# Designing a minibinder against a Nocardioides Ltp family lipoprotein

The target is an Ltp family lipoprotein from Nocardioides, possibly a single domain of it.

Target sequence: MTASQENAIKSAESYLDMSGFSRQGLIDQLSSQYGDDYPRADAIFAVNHLDVDWNAEAVESAESYLDMSGFSRQGLIDQLSSQYGDQYTVAQATYAANKVGL

Starting binder: MTLESLYEIIKRAIKENPDDVELYEELREEVEEFRKEMKKNGDASDDDWKLLFKLFKLLSMYRFKLQEKKEKKKKAQ

The two are predicted to dock like this:
């Protein structure tokens, strides 16, 4: 592994400890010039390396949203799965809605 | 400025400006700069970090609602 790949993994682990992230959302956070500005290939490498449970991340994100606001079942699924929201897959967002009792 | 006051300021700004894509971009940048300052200072608690990422979730809600309005506007035209 390169030093950049190793550092991207550490950054990804830190983000996952602090908040729920989708796969694509975490890649975006790592590679955004307003975030960590890793090369996108290194961000993708880091996220793939960690073998994350994306259903569990979706549940964590769902719990965070419900703590802040009320949502209908479909409203929460739409927030979690939109490319302009959290970018989970629809399957992951649906799993999360079921798990939090919506 | 404290993280709690930043969170309340951003909540109010979003509520008062429900259709302002440029404000979203400005707020996102400010929150990222706040994150970088917190990391540099090194004295933030775990609860502080969780509140910061709750603020990022609030911005995600704003971005999603802005996009929904944009799509409805395109369909009406």
């Amino acid at each position: 592994m390169t030093a950049s790949q190793e550092n991207a993994i550490k950054s990804a682990e830190s983000y996952l400890d602090m908040s729920g992230f989708s796969r694509q959302g975490l890649i975006d956070q790592l590679s955004s010039q307003y975030g960590d500005d890793y090369p996108r290939a290194d961000a993708i490498f880091a996220v793939n390396h960690l073998d994350v449970d994306w259903n569990a991340e979706a549940v964590e994100s769902a719990e965070s949203y419900l703590d802040m606001s009320g949502f209908s079942r479909q409203g929460l699924i739409d927030q979690l799965s939109s490319q302009y929201g959290d970018q989970y897959t629809v399957a992951q967002a649906t799993y999360a809605a079921n798990k939090v009792g919506l | 400025m404290t993280l709690e006051s930043l969170y309340e300021i951003i909540k109010r700004a979003i509520k008062e400006n429900p259709d302002d894509v440029e404000l979203y971009e400005e707020l996102r940048e400010e929150v990222e700069e706040f994150r970088k300052e917190m990391k540099k200072n090194g004295d933030a608690s775990d609860d502080d970090w969780k509140l910061l990422f709750k603020l990022f979730k609030l911005l995600s809600m704003y971005r999603f609602k802005l996009q929904e309005k944009k799509e409805k506007k395109k369909k009406a035209q």

None of these binders has been made or assayed, so every structure and binding effect described is a prediction.

## Design 1

The binder receives E32S, R35K, K50E and M61I. On its second helix, E32 rests against target Y34 and R35 pairs with target D36. On its third, K50 grazes target M18 and M61 lies against target Y65 and F71.

Predicted binding is much weaker, so the starting binder remains the incumbent, the best design so far. K35 and I61 keep their predecessors' partners, and S32 adds a hydrogen bond to the backbone of target Y34. The binder shifts on the target, but the contacts do not explain the loss.

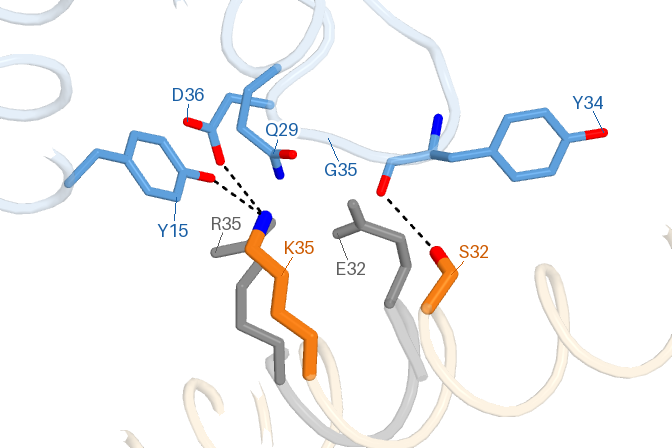
R35K and E32S near target Y15, Y34 and D36, with old side chains gray, new ones orange and target residues blue. The close-ups each come from a single predicted structure, whose polar contacts are dashed; the text counts only contacts that most of the models share.

## Design 2

E32H and Q67H replace residues that lean on target Y34 and Y84, respectively.

The pair is predicted to be beneficial, and this design becomes the incumbent. Both histidines keep those contacts, and H32 also hydrogen-bonds to the backbone of Y34. Elsewhere, binder Y7 and L58 reach target M68, and binder R63 bonds to the backbone of target Y84. Histidine rings may suit these tyrosines, though neither replacement is tested alone.

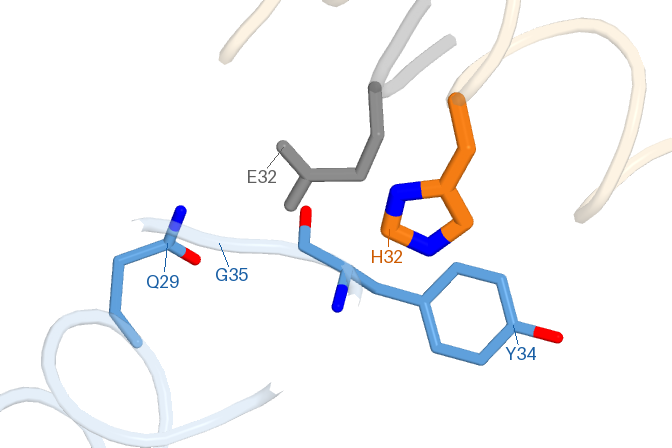
E32H beside target Q29, Y34 and G35.

## Design 3

Next come Y7I, K57R, R63I and F64D. Binder Y7 touches target M68, while R63 and F64 meet the target loop around Y84. Binder K57 lies along target Y65 and M68, hydrogen-bonds to S61 and the G20 backbone, and forms a salt bridge with D86.

By the model, this design is far less likely to bind. No reliable placement emerges, so new contacts cannot be described. One possible cause is that F64D puts a negative charge where a ring met target D78.

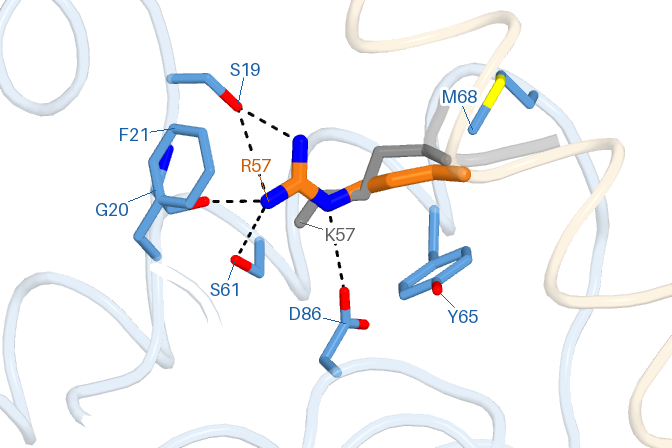
K57R with target G20, S61, Y65, M68 and D86.

## Design 4

This design combines E29W, R35Y, K57G and F64W. Binder E29 hydrogen-bonds to target Y34, R35 pairs with target D36, K57 bridges to target D86, and F64 covers target D78, Q79, S82 and Y84.

It is predicted to bind much more weakly. W64 keeps its neighbours and Y35 hydrogen-bonds to target Y15 and D36, but W29 finds no lasting partner. Glycine at 57 gives up the lysine's whole network and tends to destabilize helices, making it a likely contributor.

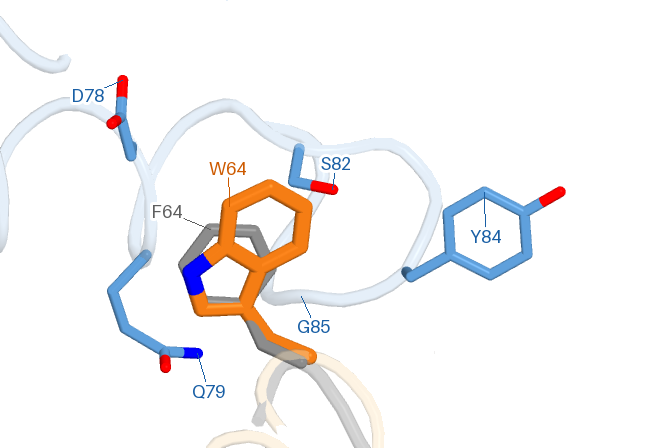
F64W among target D78, Q79, S82 and Y84.

## Design 5

K57S and M61L alter residues a helical turn apart. Both touch target Y65, with the lysine extending to target D86 and the methionine to target F71.

The replacements are predicted to be strongly deleterious. S57 retains only target M68, and L61 only F71. Serine is probably too short to reach the lysine's polar partners, and neither new residue covers Y65.

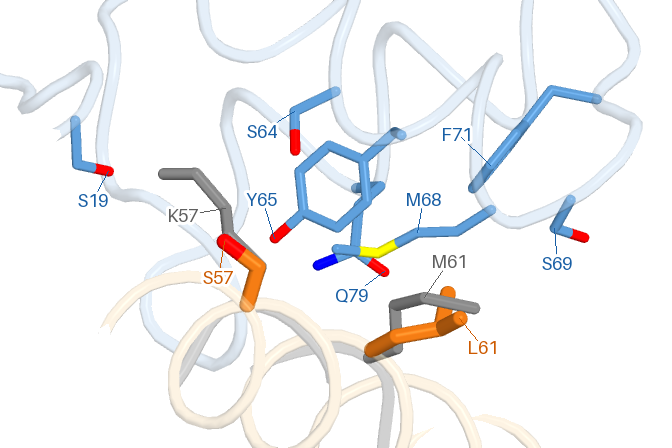
K57S and M61L near target Y65, M68 and F71.

## Design 6

M61F and F64Y change the binder residue over target Y65 and F71, and the one over target D78, Q79, S82 and Y84.

Predicted binding is weaker than the incumbent's. Y64 keeps the same partners, whereas F61 trades target Y65 for S69, and binder Y7 leaves target M68. A rigid ring may fit position 61 less well than flexible methionine.

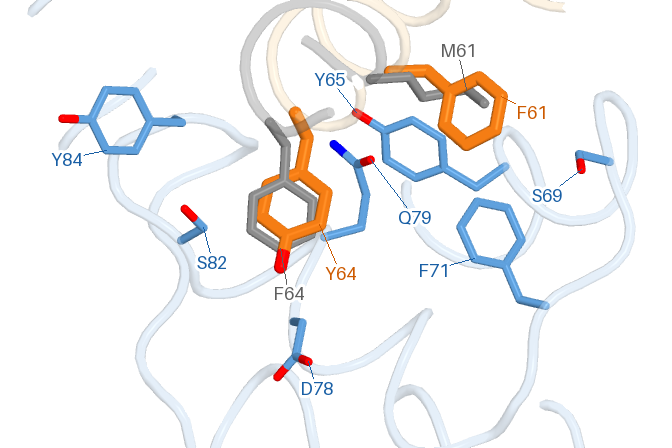
F64Y and M61F with target Y65, F71, D78 and Y84.

## Design 7

The replacements are R35F, K39R, S60L and F64Y. Binder R35 and K39 both pair with target D36, S60 hydrogen-bonds to target Y65, Q79 and D86, and F64 sits beside target Y84.

This design is predicted to bind more tightly, and the new incumbent carries all four replacements. F35 lies against target Y15 and G35, while R39 maintains the salt bridge to D36. L60 covers target G85 and D86, with a backbone hydrogen bond to Q79, and Y64 bonds backbone to backbone with target Y84. Burying more nonpolar surface may outweigh the lost polar contacts. F64Y also appears in design 6, so it does not ensure a gain.

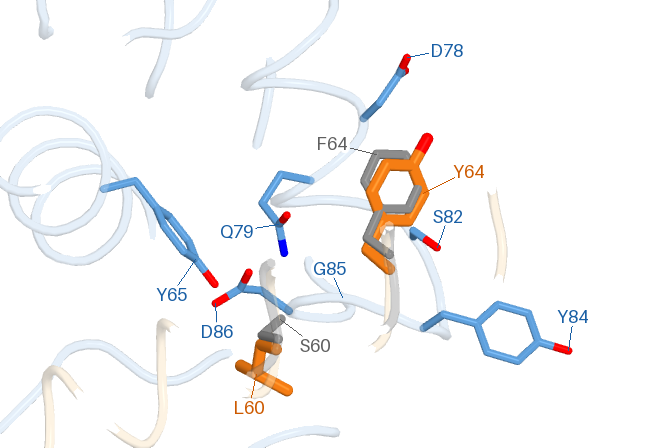
F64Y and S60L with target Q79, Y84, G85 and D86.

## Design 8

R28M and E29P replace binder residues touching target Y34. They come with K54L, at a lysine paired with target D67, and K57Q, at the lysine paired with target D86.

The model makes binding far less likely. M28 and P29 disengage, L54 only brushes target M68, and Q57 keeps Y65 and M68 without the polar bonds. Lost charge pairing probably matters, and proline may distort the second helix.

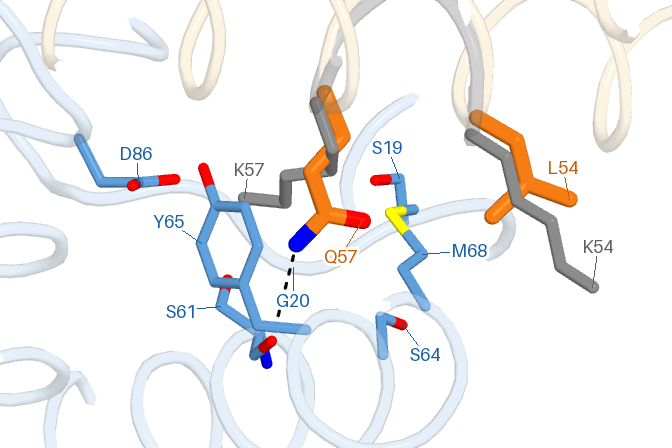
K57Q and K54L near target S61, Y65, M68 and D86.

## Design 9

Here the binder takes R28M, F53M, L60E and R63M. R28 touches target Y34, and F53 nestles among target Y15, M18, S19 and F21. L60 covers target G85 and D86, and R63 bonds to the backbone of target Y84 and G85.

Predicted binding falls sharply. M28 loses Y34, M53 loses F21, and M63 cannot reproduce the arginine's hydrogen bonds. E60 brings a negative charge close to target D86, which likely adds repulsion.

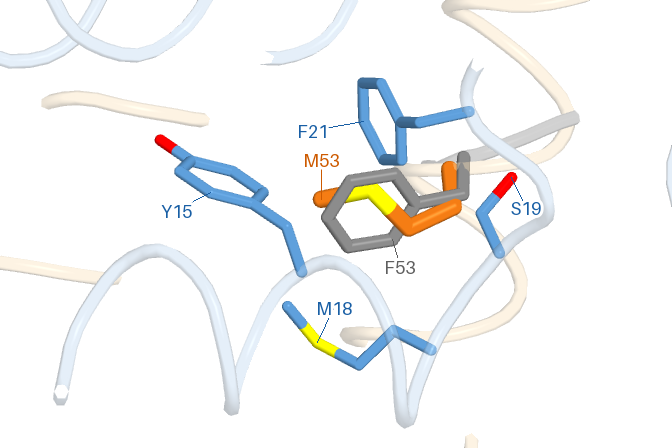
F53M among target Y15, M18, S19 and F21.

## Design 10

Y7D and K11Y alter first-helix residues that contact target M68. F35Y changes the ring against target Y15 and G35, and K57Q the partner of target D86.

Together they are predicted to be highly deleterious. D7 disengages and Y11 makes only glancing contact. Y35 exchanges close packing for hydrogen bonds to target Y15 and D36. As in design 8, Q57 lacks the lysine's polar bonds, suggesting that a neutral amide is a poor substitute.

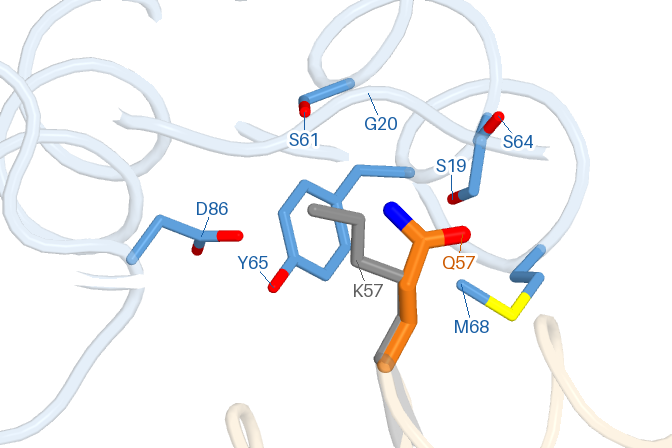
K57Q with target G20, S61, Y65 and D86.

## Design 11

This design carries Y7F, H32F, F35Q and L58T. Binder Y7 and L58 touch target M68, H32 bonds to the backbone of target Q33 and Y34, and F35 rests on target Y15 and G35.

It is predicted to bind far more weakly. F7 holds M68, but T58 scarcely reaches it. F32 touches Y34 without hydrogen bonding, and Q35 leaves Y15 for the Y34 backbone. The loss may reflect both thinner nonpolar contact and the missing polar atoms of histidine.

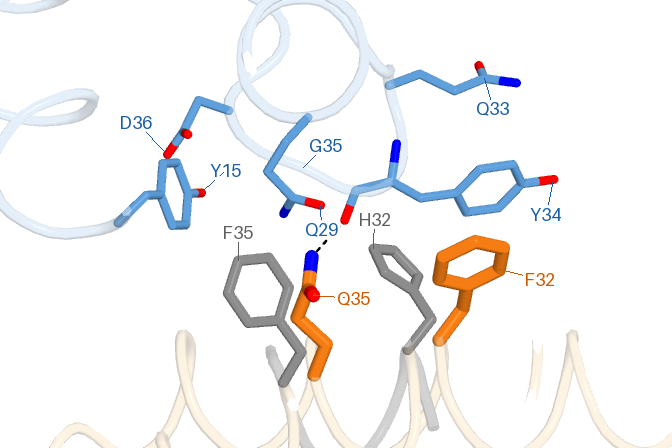
F35Q and H32F near target Y15, Q33, Y34 and G35.

## Design 12

R28L, E29D, R39L and R63V replace long, charged binder residues. R28 and E29 contact target Y34, R39 pairs with target D36, and R63 bonds to the backbone of target Y84 and G85.

Binding is much less likely, by the model. L28 and D29 lose Y34, L39 cannot form a salt bridge, and V63 touches Y84 without hydrogen bonds. These shorter side chains probably lack the necessary reach or polarity.

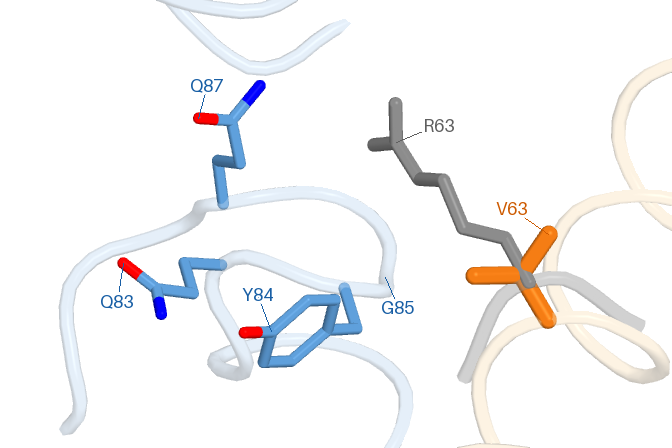
R63V beside target Q83, Y84 and G85.

## Design 13

K57R, L60I, M61T and Y64F all fall on the third helix. Binder K57 and L60 meet target D86, M61 lies against target Y65 and F71, and Y64 adjoins target Y84.

The set is predicted to be deleterious. R57 preserves the salt bridge and the bond to target G20, but hydrogen-bonds to S19 instead of S61. I60 and F64 lose the backbone hydrogen bonds at their positions, and T61 makes little contact. Poorer coverage of target Y65 and F71 is a plausible cause.

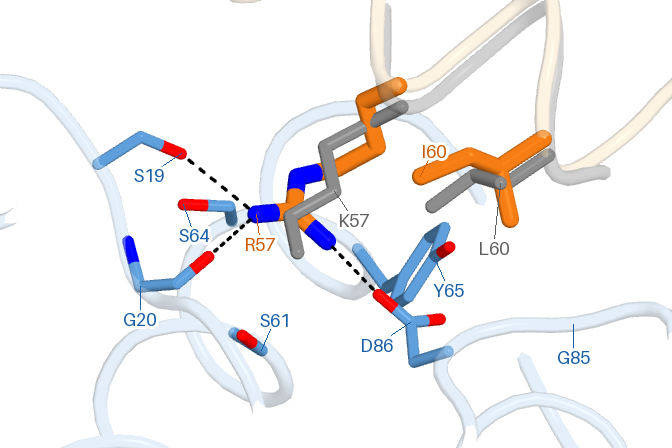
K57R and L60I with target S19, G20, G85 and D86.

## Design 14

H32N, F35R and R39N alter the binder face that meets target Y15 and the loop from Q33 to D36. K57R accompanies them, at the partner of target S61 and D86.

Predicted binding is far weaker. The binder docks differently, with N32 and R35 now near target S69 and N39 unpartnered, although R57 still pairs with D86. The original second-helix contacts may help set the orientation.

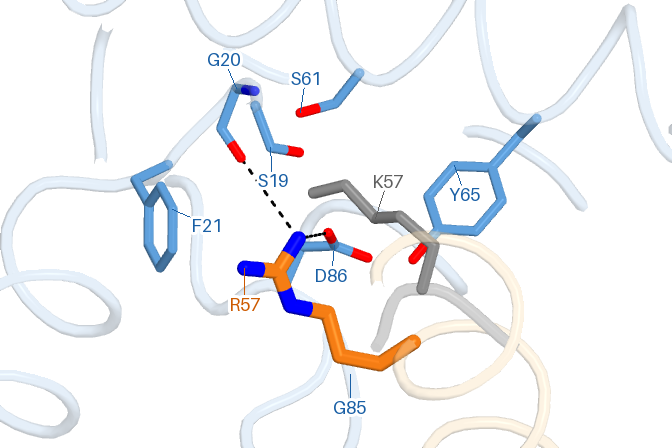
K57R near target F21, G85 and D86.

## Design 15

The replacements are E29Y, K57Y, M61I and H67M. The outgoing residues contact, respectively, target Y34, the site between S61 and D86, Y65 and F71, and Y84.

The model predicts much weaker binding. I61 and M67 keep their partners, but Y29 loses Y34. Y57 hydrogen-bonds to target S19, S61 and the G20 backbone, yet offers D86 no positive charge. Hydrogen bonds alone may be insufficient here.

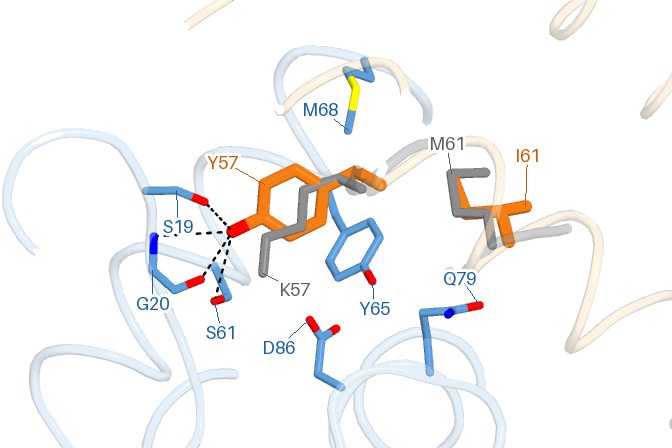
K57Y and M61I with target S61, Y65, M68 and D86.

## Design 16

E29R, F35Y, R39P and L60I change the binder's contacts with, respectively, target Y34, Y15 and G35, D36, and G85 and D86.

This combination is predicted to be strongly deleterious. R29 touches Y34 without a hydrogen bond, Y35 again trades packing for polar bonds, and I60 lacks the backbone bond to target Q79. P39 abandons the salt bridge and may also disrupt the end of its helix.

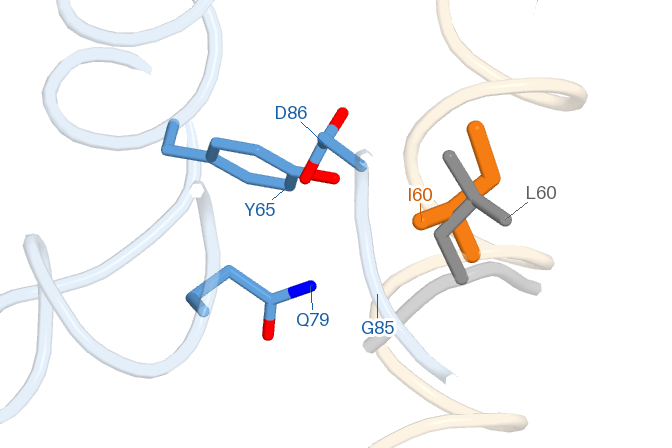
L60I among target Y65, Q79, G85 and D86.

## What this target wants from a binder

Design 7 is the best overall and is predicted to bind much more tightly than the starting binder. It carries E32H, R35F, K39R, S60L, F64Y and Q67H.

Final binder: MTLESLYEIIKRAIKENPDDVELYEELREEVHEFFKEMRKNGDASDDDWKLLFKLFKLLLMYRYKLHEKKEKKKKAQ

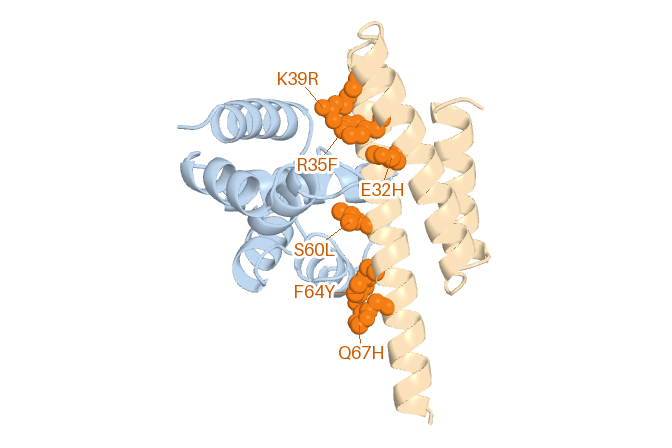
The whole final complex, with the target pale blue, the binder pale orange and side chains that differ from the start as orange spheres.

Because replacements come in groups, preferences at single positions are inferences. On the binder's third helix, the predictions favor lysine at 57, whose length and charge link target G20, S61 and D86; every design that replaces it fares worse. Around it they favor aromatic F53 near target F21, nonpolar L58, L60 and M61, and K54 opposite target D67. R63, an aromatic residue at 64, and H67 engage the loop around target Y84. Binder W49, never varied, covers target M18.

On the second helix, the predictions favor long R28 and E29 and a polar ring at 32 around target Y34, phenylalanine at 35 against target Y15, and a positive charge at 39 for target D36. On the first, Y7 and K11 contact target M68.

They disfavor small or uncharged residues at 57, acidic residues near target D78 and D86, prolines in the second helix, and shortened side chains that no longer reach their partners.